Student: How can a minibinder grip a site that mixes strands and hydrophobic side chains with both acidic and basic residues?

Tutor: It has to satisfy backbone hydrogen bonds, cover nonpolar surface and accommodate the charges all at once. Our target is a DUF5753 domain-containing protein from Nocardiopsis. Every structure and outcome here is computed, not measured.

Student: The target sequence is: MITGLLQTPEYARQTLTHPLVNRGAEWRTALARRLERQQILYRPGKRFVFVLTEAALRWPLCPPEVMALQMDRIASLSELAGVDIRIVPAHPPVPSGPLNGFTIYDDRLVTVEVFTGELALRDPKDISYSREIFDFFHEHALSGENTRSFLDGLAQEFRFRAQTDIP

The starting binder, our first reference, is: MVIIYIKNDDRRRRPRRYRRRRVRDDDGDYEVFVFPADDEDFFDDLRDLADDNPDLGDFIIRRDGDDRYLYPLRRR

Modelled complex:
């Protein structure tokens, strides 16, 4: 699944209205707040590095037309001065498989999202290990124009599915 | 999988956006931290919380309504 900071409004709506997530809660308010939080990507003095696996990009959470626009959004955001988006392709295979995603904050905190909440880790050993894992996948990831070319290719694949009625 | 690395070069102190609440239950007495739902700078406020509380261990973040509650975890 694509992280909330990079989501289009329609992708975000699909995640918030899923029966397992929304049990009658006010999703419109939650959607508005998710979109408002994305403004942090534009704040001076903040830098973001996103490492996305190809599998996370390809998972068809939304209809193909929504997925195509989502790829376009990520490519557009990759051009922001404070935003570095990197993609780990499925091929060639990376020698270590991903387990879970996580967020590192200034080497002082690591958060891990699970279905029932978010775990926050403060132990320096856990932070250091998480940084090593980040460095490993970051080294194997596409960057710059290669990231944008990869996303354009995915968007074209999804547009083709939308035209041929393939989910 | 998504991995995010966030660096904030701005070291300015921010006004505190969280409250402390004492909780008493079967696990004893402890403090939770409550961040309001409209906290647009939650990451910065969470970092500041961590800096202000060097003895705070790991914790779990849960939503109750739109507010975020930070519960300390116990290590074995």

If we change the binder's methionine 1 to isoleucine, should we expect improvement?

Tutor: No, expect no meaningful change. Isoleucine loses side-chain contact with target Thr53 and Phe137 but preserves the backbone hydrogen bonds to Thr53, which may matter more. Met1 stays.

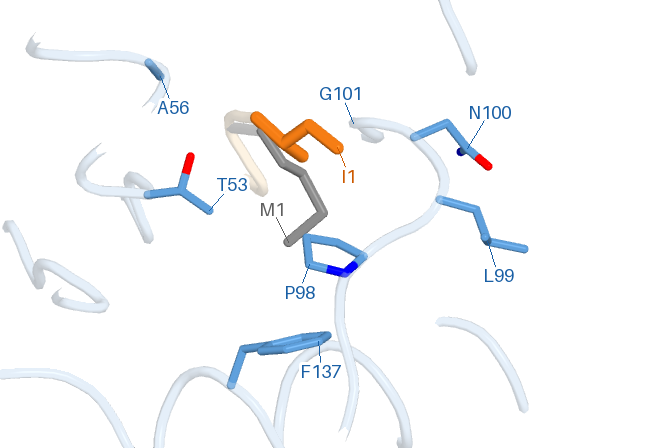
Methionine 1 to isoleucine near target Thr53 and Phe137, with the old side chain gray, the new orange and target residues blue. In every panel, a dashed line is a polar contact in that particular model; a bond that most other predictions lack is treated as absent in the text.

Student: Aspartate 10 to asparagine: keep or toss?

Tutor: Either; predicted binding is unaffected. Both only graze target Gly45, so this loop charge seems dispensable. The reference stands.

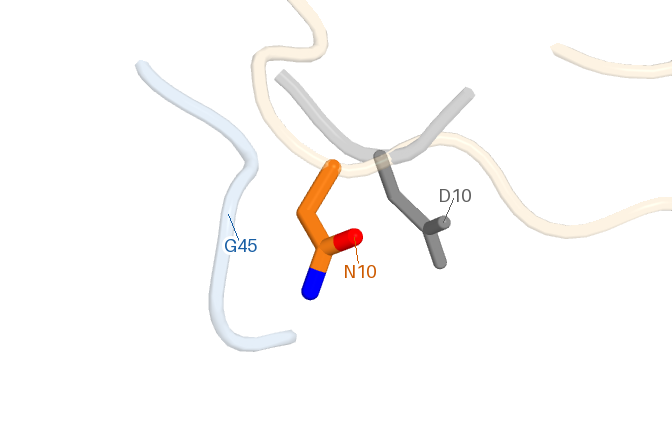
Aspartate 10 to asparagine near target Gly45.

Student: Where does glutamate 40 to isoleucine land relative to the reference?

Tutor: Above it in the predictions, so it becomes the reference. The loop glutamate sits near target Glu36, like charge against like. Isoleucine removes that repulsion and rests against Glu36 and Arg37, either of which could help.

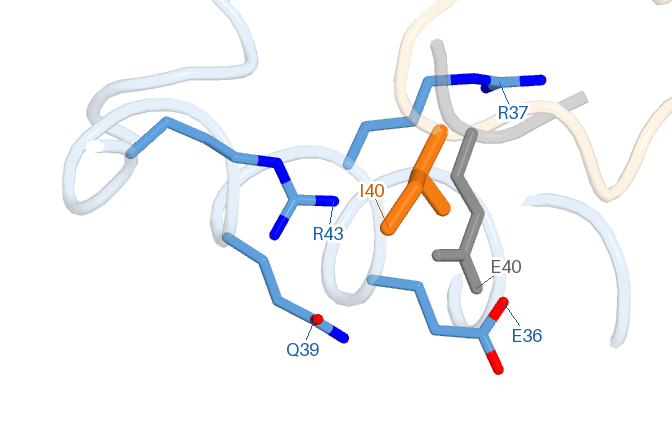
Glutamate 40 to isoleucine near target Glu36 and Arg37.

Student: Should asparagine 8 to aspartate help?

Tutor: Yes, improvement is expected, and we carry it forward. This first-strand residue keeps its backbone hydrogen bond to target Asp106 and adds a salt bridge with target Lys46. Charge pairing at nearly unchanged size is the likely benefit.

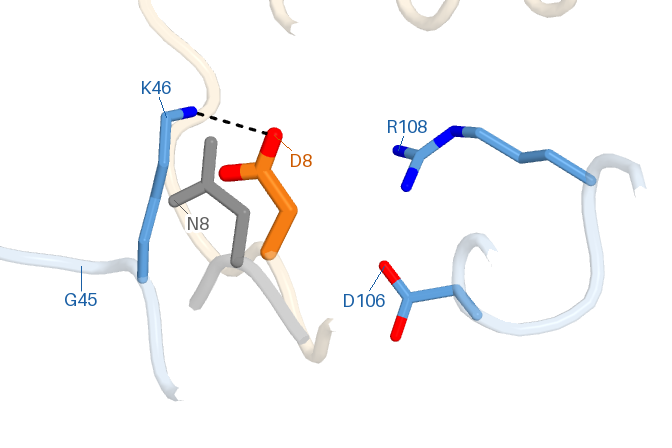
Asparagine 8 to aspartate near target Lys46 and Asp106.

Student: Isoleucine 3 to leucine with aspartate 58 to asparagine: keep or toss?

Tutor: Toss; predicted binding worsens. Leu3 still meets target Phe102, Phe134 and Phe137, adding Gly101, while Asn58 removes a repulsion with target Asp126. The contacts don't explain the decline.

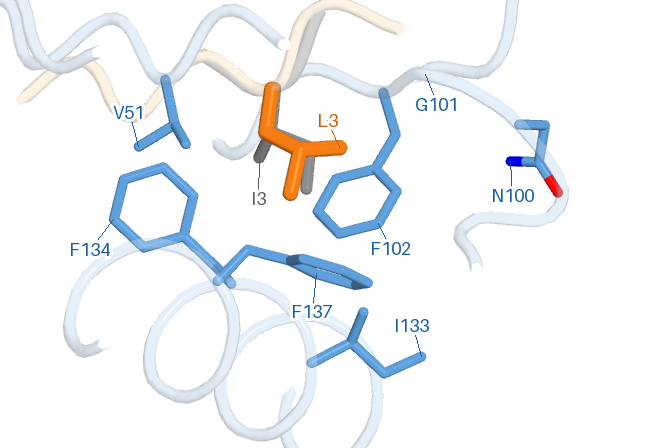
Isoleucine 3 to leucine near target Phe102, Phe134 and Phe137.

Student: Where does isoleucine 3 to leucine land when paired with aspartate 51 to glutamate?

Tutor: Below the reference, as modelled. On the binder's helix, Glu51 keeps the salt bridge to target Arg108 but fits less snugly. Leucine is common to both declines, perhaps because isoleucine's branching better suits a strand, though neither design isolates it.

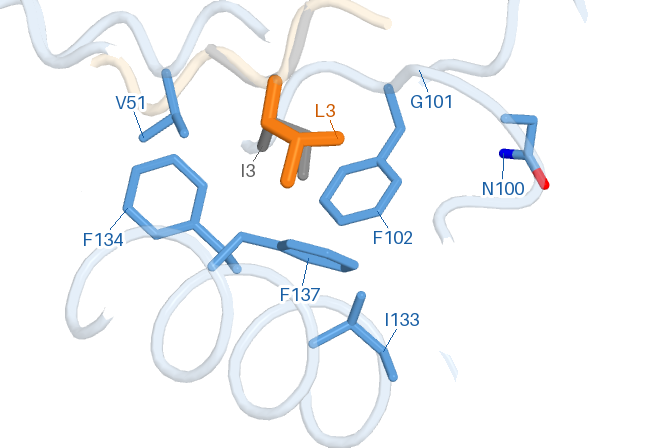
Isoleucine 3 to leucine beside target Gly101 and Phe102.

Student: Should we expect a gain from aspartate 8 to tryptophan with leucine 46 to valine?

Tutor: No, expect a decline. Trp8 spreads across target Lys46, Tyr105 and Asp106 but forfeits the Lys46 salt bridge. Val46 adds contact with target Leu109, yet valine generally suits helices poorly. Either substitution could be responsible.

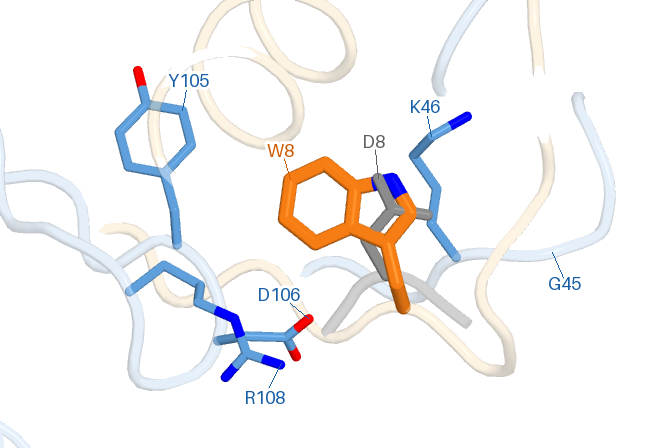
Aspartate 8 to tryptophan near target Lys46, Tyr105 and Asp106.

Student: Phenylalanine 59 to valine: keep or toss?

Tutor: Toss; binding is predicted to weaken. This strand residue keeps its backbone pairing with target Ala120, but valine no longer reaches target Arg122. The smaller side chain may leave that surface underfilled.

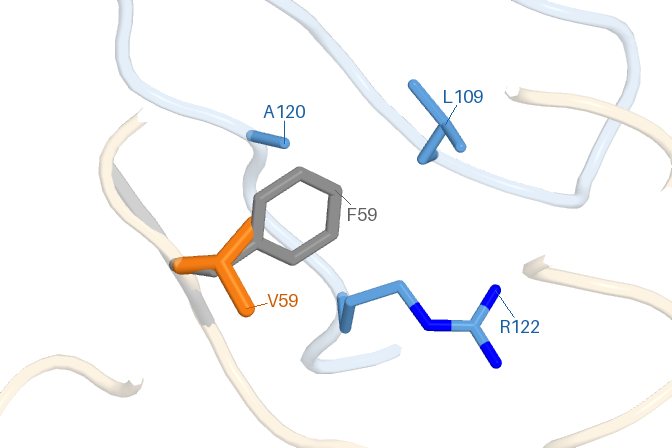
Phenylalanine 59 to valine near target Ala120 and Arg122.

Student: Where do we land with valine 2 to aspartate, lysine 7 to arginine, phenylalanine 43 to tyrosine and alanine 50 to leucine?

Tutor: Above the reference, by prediction, and all four carry forward. Asp2 adds a hydrogen bond to the backbone of target Thr3, and Tyr43's hydroxyl bonds to target Glu118. Leu50 lies against target Leu109 and Arg122, while Arg7, like the lysine, sits near the similarly charged target Arg47. The new hydrogen bonds plausibly help, but the credit can't be divided.

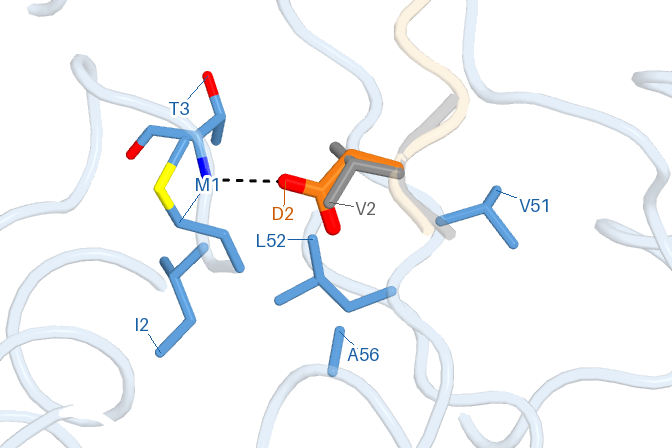
Valine 2 to aspartate near target Thr3 and Leu52.

Student: Should aspartate 2 to asparagine improve things?

Tutor: No, expect little difference. Asparagine also bonds to target Thr3 and adds the backbone of target Met1, suggesting that the charge is unnecessary. Asp2 stays.

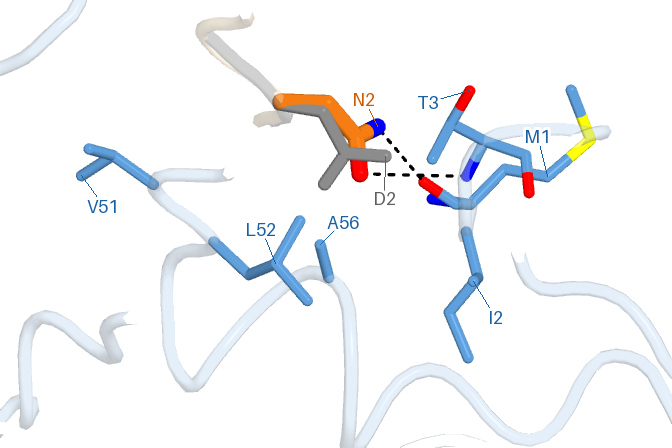
Aspartate 2 to asparagine near target Met1 and Thr3.

Student: Phenylalanine 59 to leucine with leucine 73 to isoleucine: keep or toss?

Tutor: Either; computed binding holds level, and the reference stays. Position 73 merely brushes target Leu119 in both forms. Leu59 keeps its backbone pairing but loses side-chain contact with target Leu109, Ala120 and Arg122. So losing Arg122 can't fully explain valine's decline; size or shape may count, though the background differs too.

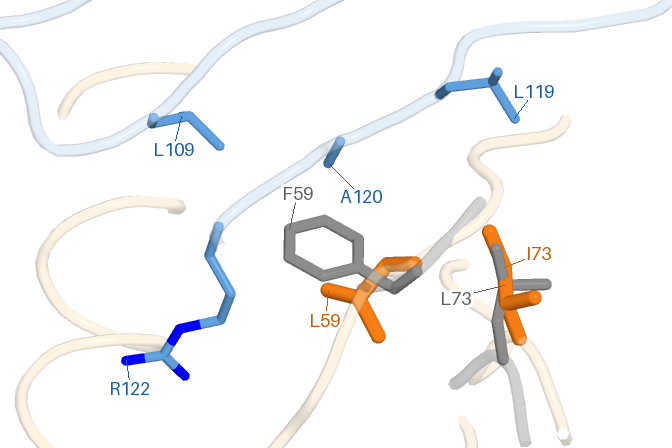
Phenylalanine 59 to leucine and leucine 73 to isoleucine near target Leu109, Leu119 and Arg122.

Student: Where does arginine 75 to methionine land?

Tutor: Below the reference in predicted binding. Neither residue touches the target consistently. Elsewhere, binder Tyr5 loses its hydrogen bond to target Asp107, but nothing at this loop position explains the result.

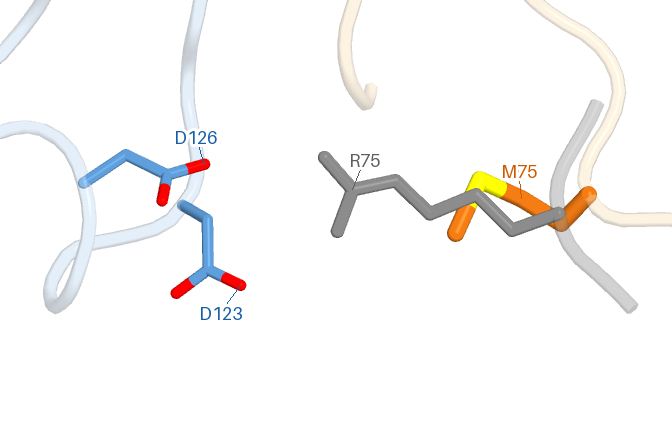
Arginine 75 to methionine, with target Asp123 and Asp126.

Student: Should we expect better from arginine 47 to alanine with aspartate 51 to glutamate?

Tutor: Yes, improvement is expected, and this becomes the reference. Binder Arg47 only skims target Arg108; alanine nestles against it and removes a nearby positive charge. Glu51 maintains the salt bridge to Arg108, and both new residues favor helices. Neither earns the credit alone, but glutamate's success here adds suspicion to Leu3 in the earlier pairing.

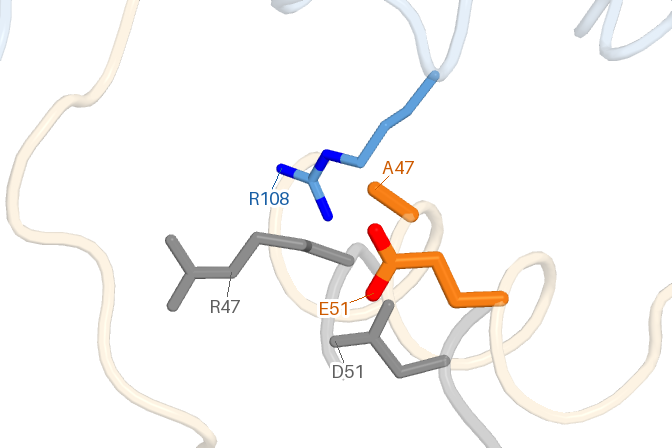
Arginine 47 to alanine and aspartate 51 to glutamate near target Arg108.

Student: Isoleucine 60 to leucine: keep or toss?

Tutor: Either; the predictions barely differ. This strand residue still touches target Gly117 but loses target Leu119, apparently at little cost. Ile60 stays.

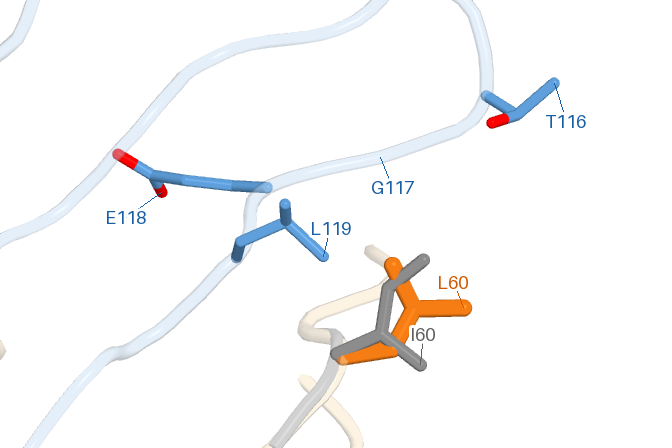
Isoleucine 60 to leucine near target Gly117 and Leu119.

Student: Where does leucine 56 to isoleucine land?

Tutor: On par, as modelled, so Leu56 stays. This loop residue bonds to target Arg122 through its backbone, which either side chain allows.

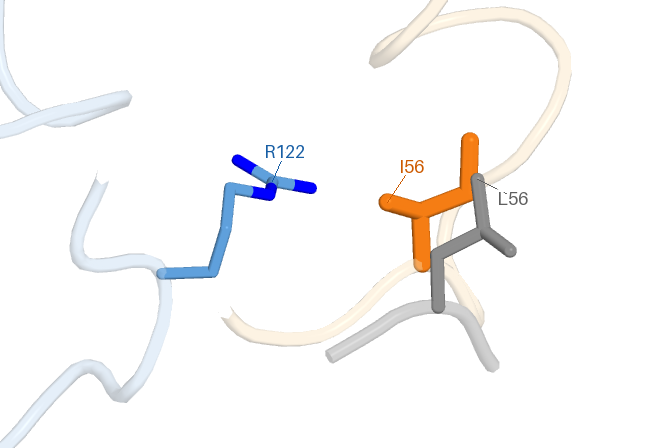
Leucine 56 to isoleucine near target Arg122.

Student: If we introduce aspartate 2 to valine and tyrosine 43 to phenylalanine, should the binder improve?

Tutor: No, expect a decline. Val2 loses the hydrogen bond to target Thr3. Phe43 retains target Tyr105 but loses Arg37, Thr111 and the bond to Glu118. These reversals suggest that at least one of the polar groups matters, without revealing which.

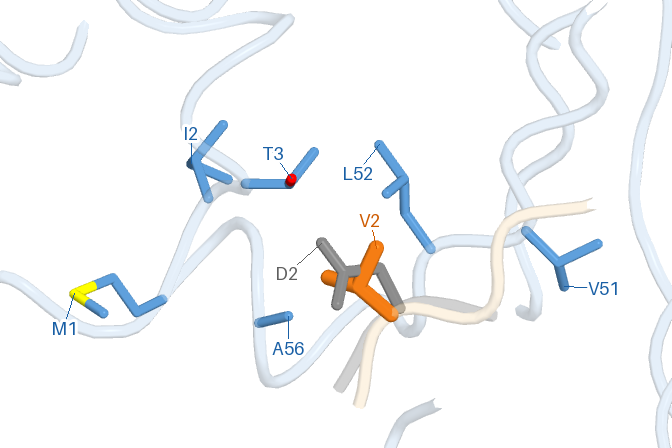
Aspartate 2 to valine near target Thr3 and Leu52.

Student: Which design is best overall?

Tutor: The reference that gained Ala47 and Glu51, which also carries Asp2, Arg7, Asp8, Ile40, Tyr43 and Leu50. It is predicted to bind far better than the start, with a confidently modelled interface.

Its sequence is: MDIIYIRDDDRRRRPRRYRRRRVRDDDGDYEVFVFPADDIDFYDDLADLLEDNPDLGDFIIRRDGDDRYLYPLRRR

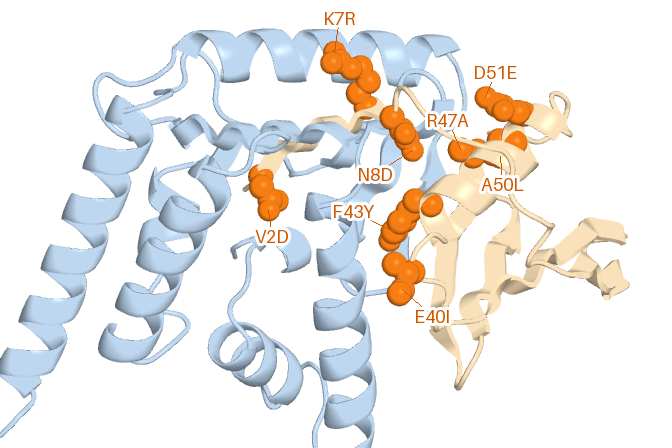
The final complex, with the target pale blue, the binder pale orange and side chains that differ from the start as orange spheres.

Student: What does this target want from a binder?

Tutor: The predictions favor a first strand that pairs with the target backbone on both sides, along Arg47 to Thr53 and Phe102 to Asp106. Binder Ile3, Ile4, Tyr5 and Ile6 cover the hydrophobic surface, with Ile3 against the target's phenylalanines. Binder Phe59 and Ile61 add backbone pairing with target Ala120 and Glu118.

Around that core, they favor aspartate at binder position 8 for target Lys46, and isoleucine over glutamate at 40. With less certainty about individual contributions, they favor a small hydrogen-bond partner at 2, tyrosine at 43, leucine at 50, and a small residue at 47 with an acid at 51 facing target Arg108.

They argue against valine at binder position 59, methionine at 75 and, more tentatively, leucine at 3, tryptophan at 8, or removing the polar groups at 2 and 43 together.